A lone phenylalanine on a helix, with arginines on either side of it, marks the binding site on this bacterial DUF559 domain-containing protein. The binder was an antibody Fv of 232 residues, varied by a script that made each mutant from the best design so far, the current lead. Every structure and binding effect described here was predicted by computation rather than measured.

Target sequence: MRDLHSRRLVPRARELRGAMTPAERRLWFDLLRSHPVRFRRQVPLLGFILDFYAPSARVCVEVDGASHDSPDAVAYDAERSRGLAGAGIRVLRVRNVEVMRNLPGVAALIESSLRE

Starting design: VH: EVQLVQSGAEVKKPGSSVKVSCKASGGTFRNRDLSWVRQAPGQGLEWMGGIDPGDGETNYAQKFQGRVTITADESTSTAYMELSSLRSEDTAVYYCARLGWITEDQKFSWGQGTLVTVSS VL: NFMLTQPHSVSESPGKTVTISCTRSSGDIEDYYVYWYQQRPGSAPTTVIYRNTNRQSGVPDRFSGSIDSSSNSASLTISGLKTEDEADYYCQSIDHDLEAEVFGGGTKLTVL

Predicted structure:
């Protein structure tokens, strides 16, 4: 039986909740917080911190910011993607601008992913 | 369909506390934020605070910080709001409510309200 | 943090159109969702509009919501006004920084 929750990341996850971007705040407060499927914010799991995660659906939703240019960020994202996929976790990446300007479209994508 | 059923009206003396219950039925209690909103006679709606029943995380309006405690009991699908150091200005109808966005299959839900009268 | 300002009361004759405004004091109204609630005397509130423009199930299509960036406000518009529309109306939005729900002061609609 594996403990997927990384306890040593809990203090950092709490810190990151206070540093959410405007798009992450909009996605949480205007969509995910009251969703029938329970999402949690900044979830420490498998050595990573997930933006938004629904354990019951094994769906992770992440808001992609503008800054993904460094080789270190690309390598971290690739390792993260492999680790999450290996645990059967689906990752839905949504763009910052879509959250801010087209939240209904983002909601439709999330609903579609949850119904699989 | 989720229904929110609240405890009955209460008459309290200044300086005491009141604890109002809100039982959810017909839905998943732990997966839904729940808010407490009050309304003094002839006045508007005032948000007091909320709770995520799944992990017990709370937020309180600044006005009520230190006087309000919101809790949830997942085993009974019941949330509670306790307001201490009651004053006559706390006379109001207290509502529990699920505020925010819901999918097309679900409705926003308000409890029926609980009148709390604070009189000397 | 911010406030939502509504007129205290509005009145209009049956069959006419009324608009209830909800002005946000800071932050761009476009960056947040606005909700509208109807409260008849002696009753709990019910949702009429969610996420700016969407009617709750069972709400007549003569109710509509809109956003106006130039005035930094949301509006609830009721056309074909009926006497059963007489109620108090509240707008609400979320303060994302304080993680708090913010209600407007409410508007009493009288149908004369």

Numbering runs sequentially along each chain instead of following an antibody scheme. Binder residues carry a VH or VL prefix.

In the starting model, VL I94, VL H96 and VL E99 gathered around that phenylalanine, target F29. Acidic side chains from both chains paired with target R25, R33, R38, R40 and R41, and VH covered the loop around target P36.

The first mutant combined VH N31W with VL H96S. What it did to predicted binding was reduce it sharply. VH N31, in CDR-H1, had rested on target P36 and hydrogen-bonded to its backbone. VL H96, in CDR-L3, had lain against target R25, R26 and F29 while hydrogen-bonding to target D30. The mutant could not be placed reliably on the target. Serine is too small to cover the same surface as histidine, but this pair alone could not show which mutation was responsible.

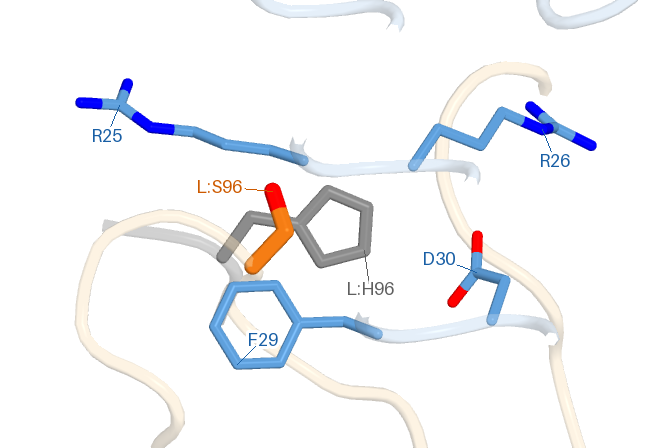
VL H96S laid onto the earlier design's pose, with the old side chain in gray, the new one in orange, and target R25, R26, F29 and D30 in blue. Dashes in these pictures mark polar contacts in a single prediction; the description keeps to bonds found in a majority of the models.

When VH W101M and VL Y33N were made together, the binder was predicted to bind about equally well, and the current lead stayed. In CDR-H3, VH W101 had touched target L31 and A107 and made a backbone hydrogen bond to target S34, whereas methionine found no lasting partner. In CDR-L1, VL Y33 had sat against target D30 and L103. Asparagine lost the leucine but stayed on target D30 and hydrogen-bonded to its backbone, which may have offset some of the lost packing.

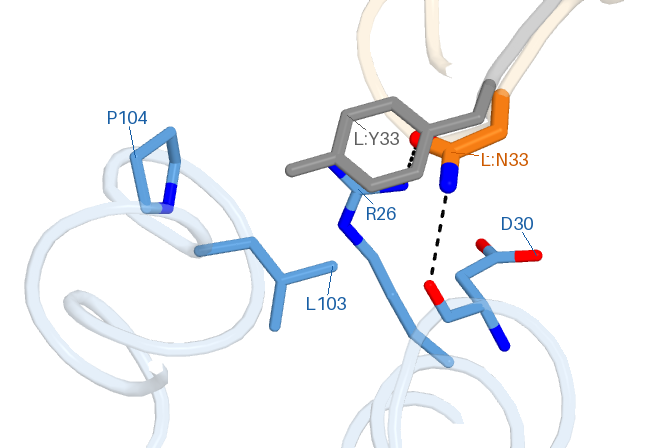
VL Y33N with target R26, D30, L103 and P104.

Grafting VH R30K and VH G100A onto the current lead left its modelled grip essentially unchanged, and neither was kept. Lysine at VH 30 only grazed target R38, as arginine had. Alanine at VH 100 turned a faint contact with target S34 into a backbone hydrogen bond. Elsewhere, VH W101 gained packing against target P36 while VH E57 lost its salt bridge to target R41, so gains and losses may have cancelled.

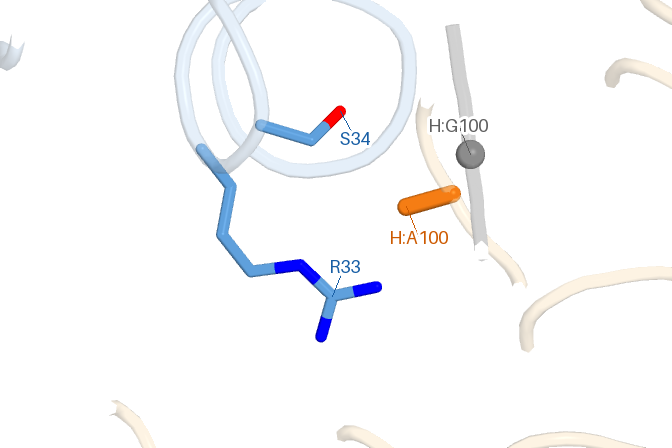
VH G100A beside target R33 and S34.

The VL Y33F mutant was a weaker predicted binder than the current lead. The tyrosine had lain against target D30 and L103, and phenylalanine keeps that ring while dropping the hydroxyl. No dependable pose emerged to show the consequences. Since asparagine had been tolerated here as part of a pair, one reading is that this position benefits from an uncharged group able to form hydrogen bonds.

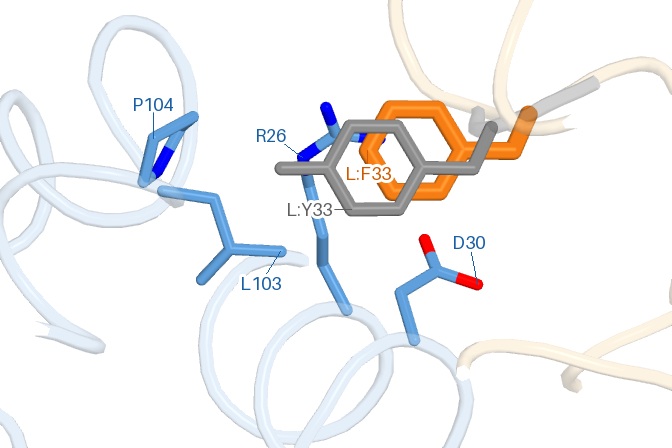
VL Y33F among target R26, D30, L103 and P104.

For VH T103S with VL D31L, the computed verdict on binding was unfavorable. VH T103, in CDR-H3, had only skimmed target E111. VL D31, in CDR-L1, had done more, touching target M100 and hydrogen-bonding through its backbone to target R26. The mutant's placement was uncertain. Leucine might have unsettled the CDR-L1 loop, but the two mutations were never separated.

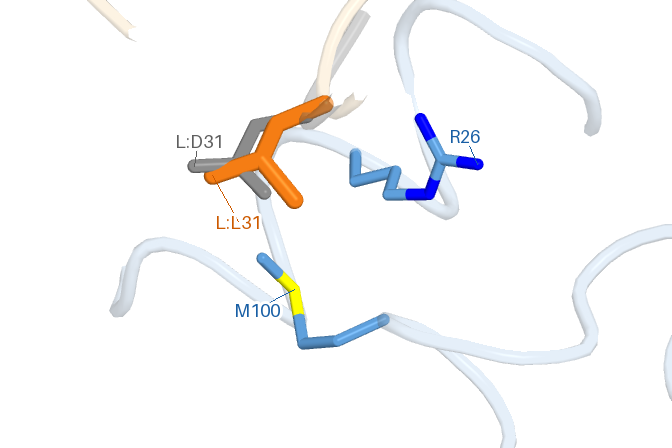
VL D31L with target R26 and M100.

VL Y33K rendered the binder far less sticky toward the target in the prediction. A lysine might seem a natural partner for target D30, but no convincing bound arrangement was found. The tyrosine had also covered target L103, and a flexible, charged side chain is probably a poor substitute there, especially on a surface already rich in arginine.

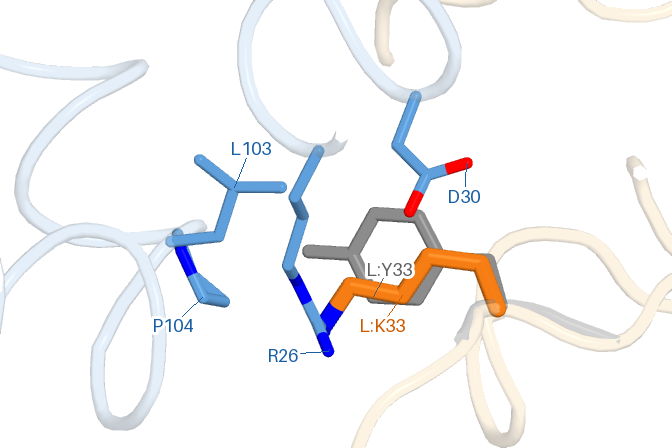
VL Y33K laid onto the earlier design's pose, near target R26, D30, L103 and P104.

The next mutant paired VL Y33D with VL E99Y, and its effect was a large drop in predicted binding. In CDR-L3, VL E99 had leaned on target F29 and formed a salt bridge with target R41, which tyrosine cannot do. Aspartate at VL 33 would bring a negative charge close to target D30. Either could have hurt, and the model gave no trustworthy pose to help divide the blame.

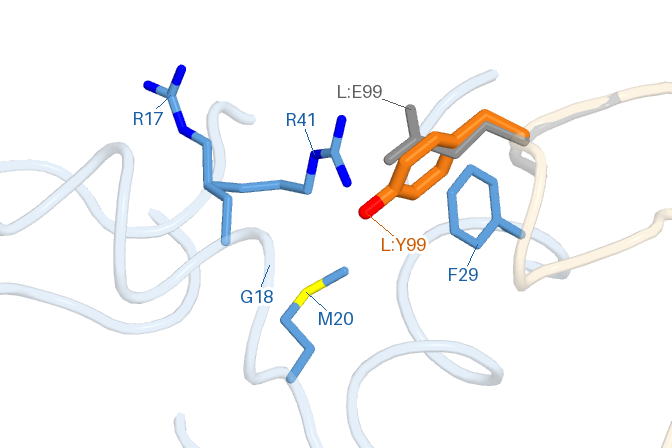
VL E99Y laid onto the earlier design's pose, with target R17, G18, M20, F29 and R41.

With VL E99D, the binder was expected to bind about as well as before, so the current lead was retained. The shorter acid still touched target F29, but its salt bridge moved from target R41 to target R33. VH Q106 also came away from target P36. With several arginines within reach, an acid here could apparently change partners at little cost.

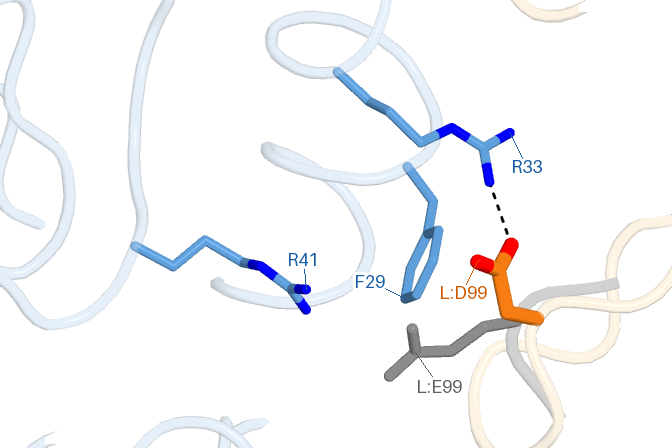
VL E99D with target F29, R33 and R41.

Grafting VH N31W alone onto the current lead improved its predicted grip, and the mutation was carried forward. The contacts did not explain the gain: asparagine's packing and hydrogen bond at target P36 disappeared, and tryptophan merely brushed target R38. The result did clarify the first mutant. Because VH N31W helped on its own, VL H96S was the likely source of that steep decline.

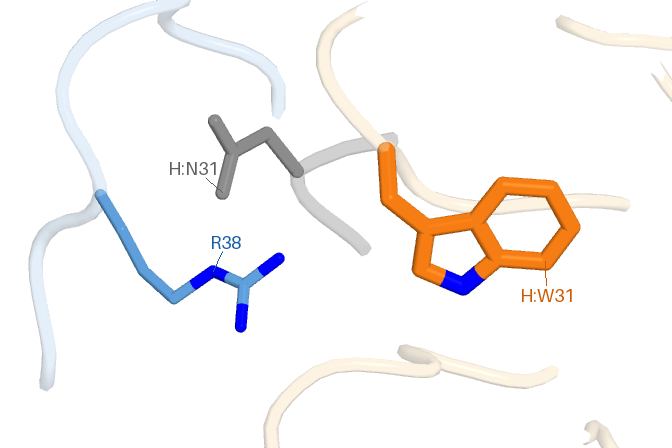
VH N31W near target R38, with the old binder laid onto the new pose.

The VH G100R mutant was much like the current lead in predicted binding and was not adopted. Arginine settled against target S34, which glycine had hardly reached. VH R32 moved against target R38, bringing like charges together, and VL E30 gained a backbone hydrogen bond to target R26. In exchange, target R33 lost its packing with VH D33 and its salt bridge with VL E101, and VL H96 lost a backbone hydrogen bond to target R25. The added bulk seemed to redistribute contacts without a net benefit.

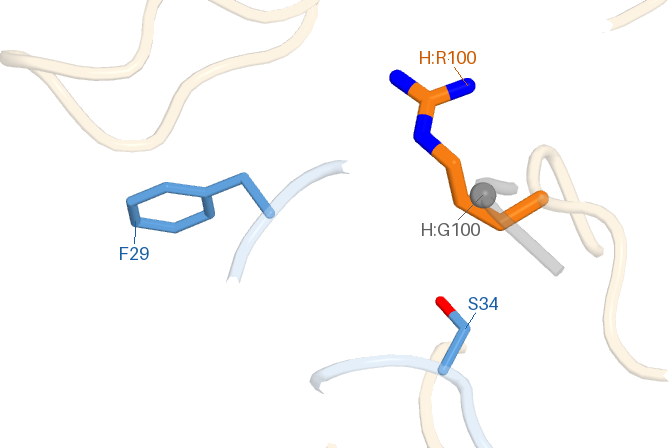
VH G100R with target F29 and S34.

For VL Y32Q, the predicted binding verdict was strongly unfavorable. This CDR-L1 tyrosine had made only glancing contact with target R26 and D30, yet the mutant had no well-defined position on the target. So little direct contact could hardly account for the loss. The ring may instead have supported the surrounding binder loops in a way that polar glutamine could not.

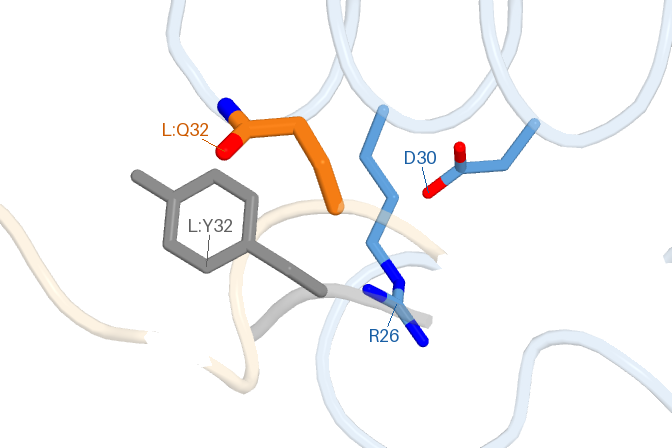
VL Y32Q beside target R26 and D30.

Together, VH R30I and VH W101F made the modelled binder stickier, and both joined VH N31W in the current lead. Arginine at VH 30 had by then no consistent target contact, while isoleucine lightly touched target P36. At VH 101, tryptophan's slight contact with target S34 became a backbone hydrogen bond with phenylalanine. VL R51 also gained a hydrogen bond to the backbone of target D30, although VH R32 drew near the like charge of target R38. Shedding a positive charge may have suited this basic site, and a smaller ring may have seated better, but neither mutation was tested alone.

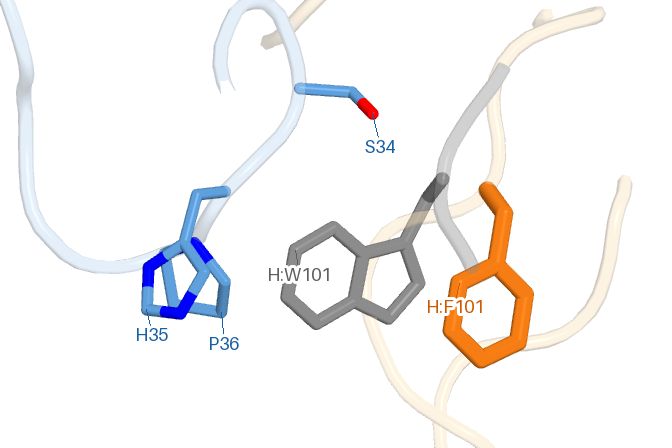
VH W101F with target S34, H35 and P36.

What VH D33Y did to computed binding was improve it, so it too was carried forward. The CDR-H1 aspartate had both touched target R33 and formed a salt bridge with it. Tyrosine kept the packing without the charge, while neighboring VH R32 gained a hydrogen bond to the backbone of target R33 and contact with target H35. Aromatic rings often sit well against arginine, and VL E101 still supplied an acidic partner, which may explain why this salt bridge was expendable.

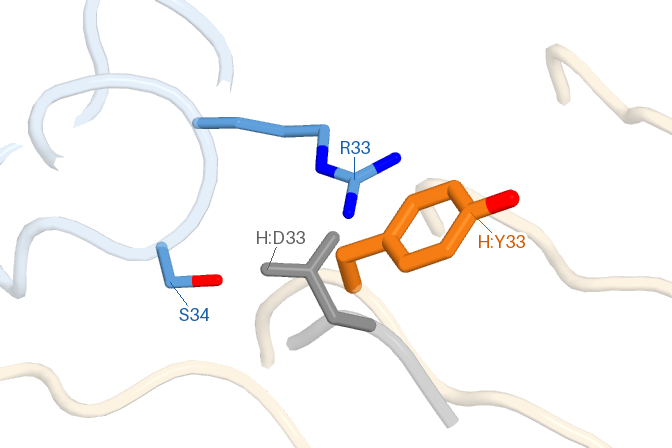
VH D33Y beside target R33 and S34.

When VL Y32L was made, the binder was predicted to bind about equally well, and the current lead stood. Leucine, like tyrosine, only just reached target R26 and D30. Set beside the glutamine result, this suggested that the position needed hydrophobic bulk more than an aromatic ring or a hydroxyl.

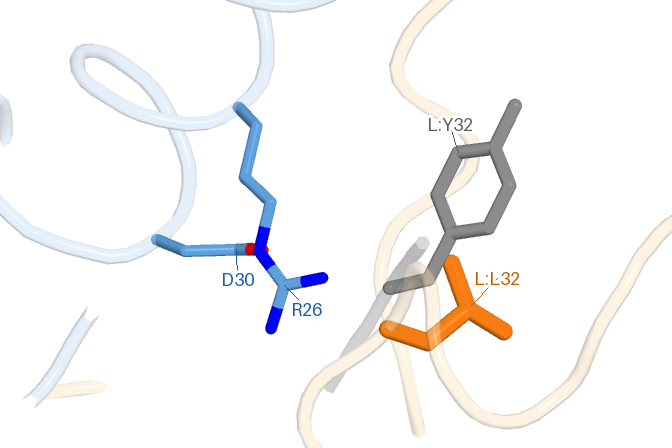
VL Y32L beside target R26 and D30.

The best design overall carried VH R30I, VH N31W, VH D33Y and VH W101F, with VL unchanged. It was predicted to bind far better than the start, though its modelled interface was only moderately certain.

Final design: VH: EVQLVQSGAEVKKPGSSVKVSCKASGGTFIWRYLSWVRQAPGQGLEWMGGIDPGDGETNYAQKFQGRVTITADESTSTAYMELSSLRSEDTAVYYCARLGFITEDQKFSWGQGTLVTVSS VL: NFMLTQPHSVSESPGKTVTISCTRSSGDIEDYYVYWYQQRPGSAPTTVIYRNTNRQSGVPDRFSGSIDSSSNSASLTISGLKTEDEADYYCQSIDHDLEAEVFGGGTKLTVL

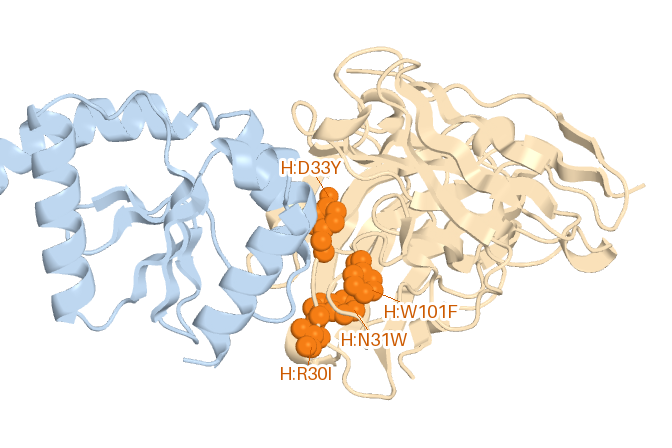
The whole final complex, with the target in pale blue, the binder in pale orange, and side chains that differ from the start as orange spheres.

For this target, the predictions favored a binder that enclosed target F29 and met the surrounding arginines with acids. VL I94, VL H96 and VL E99 covered the phenylalanine, and aspartate also served at VL 99. In the final model, VL D97 paired with target R25, VL E101 with target R33, and VL E30 with target R101. Along the loop, VH D52 and the framework residue VH E74 met target R38, VH D55 met target R40, and VH E57 and VL E99 shared target R41.

Near target R33 through R38, the predictions preferred aromatic side chains in CDR-H1, namely tryptophan at VH 31 and tyrosine at VH 33, even at the price of a hydrogen bond or salt bridge. Isoleucine at VH 30 and phenylalanine at VH 101 were favored as a pair, while enlarging VH 100 brought no clear gain. In CDR-L1, they favored a hydrophobic residue at VL 32 and tyrosine, or possibly another uncharged polar residue, at VL 33. They argued against glutamine at VL 32 and phenylalanine or lysine at VL 33. On the less direct evidence of paired mutations, they also discouraged shrinking VL H96 to serine, and called for caution with aspartate at VL 33 or with removing the acids at VL 31 and VL 99.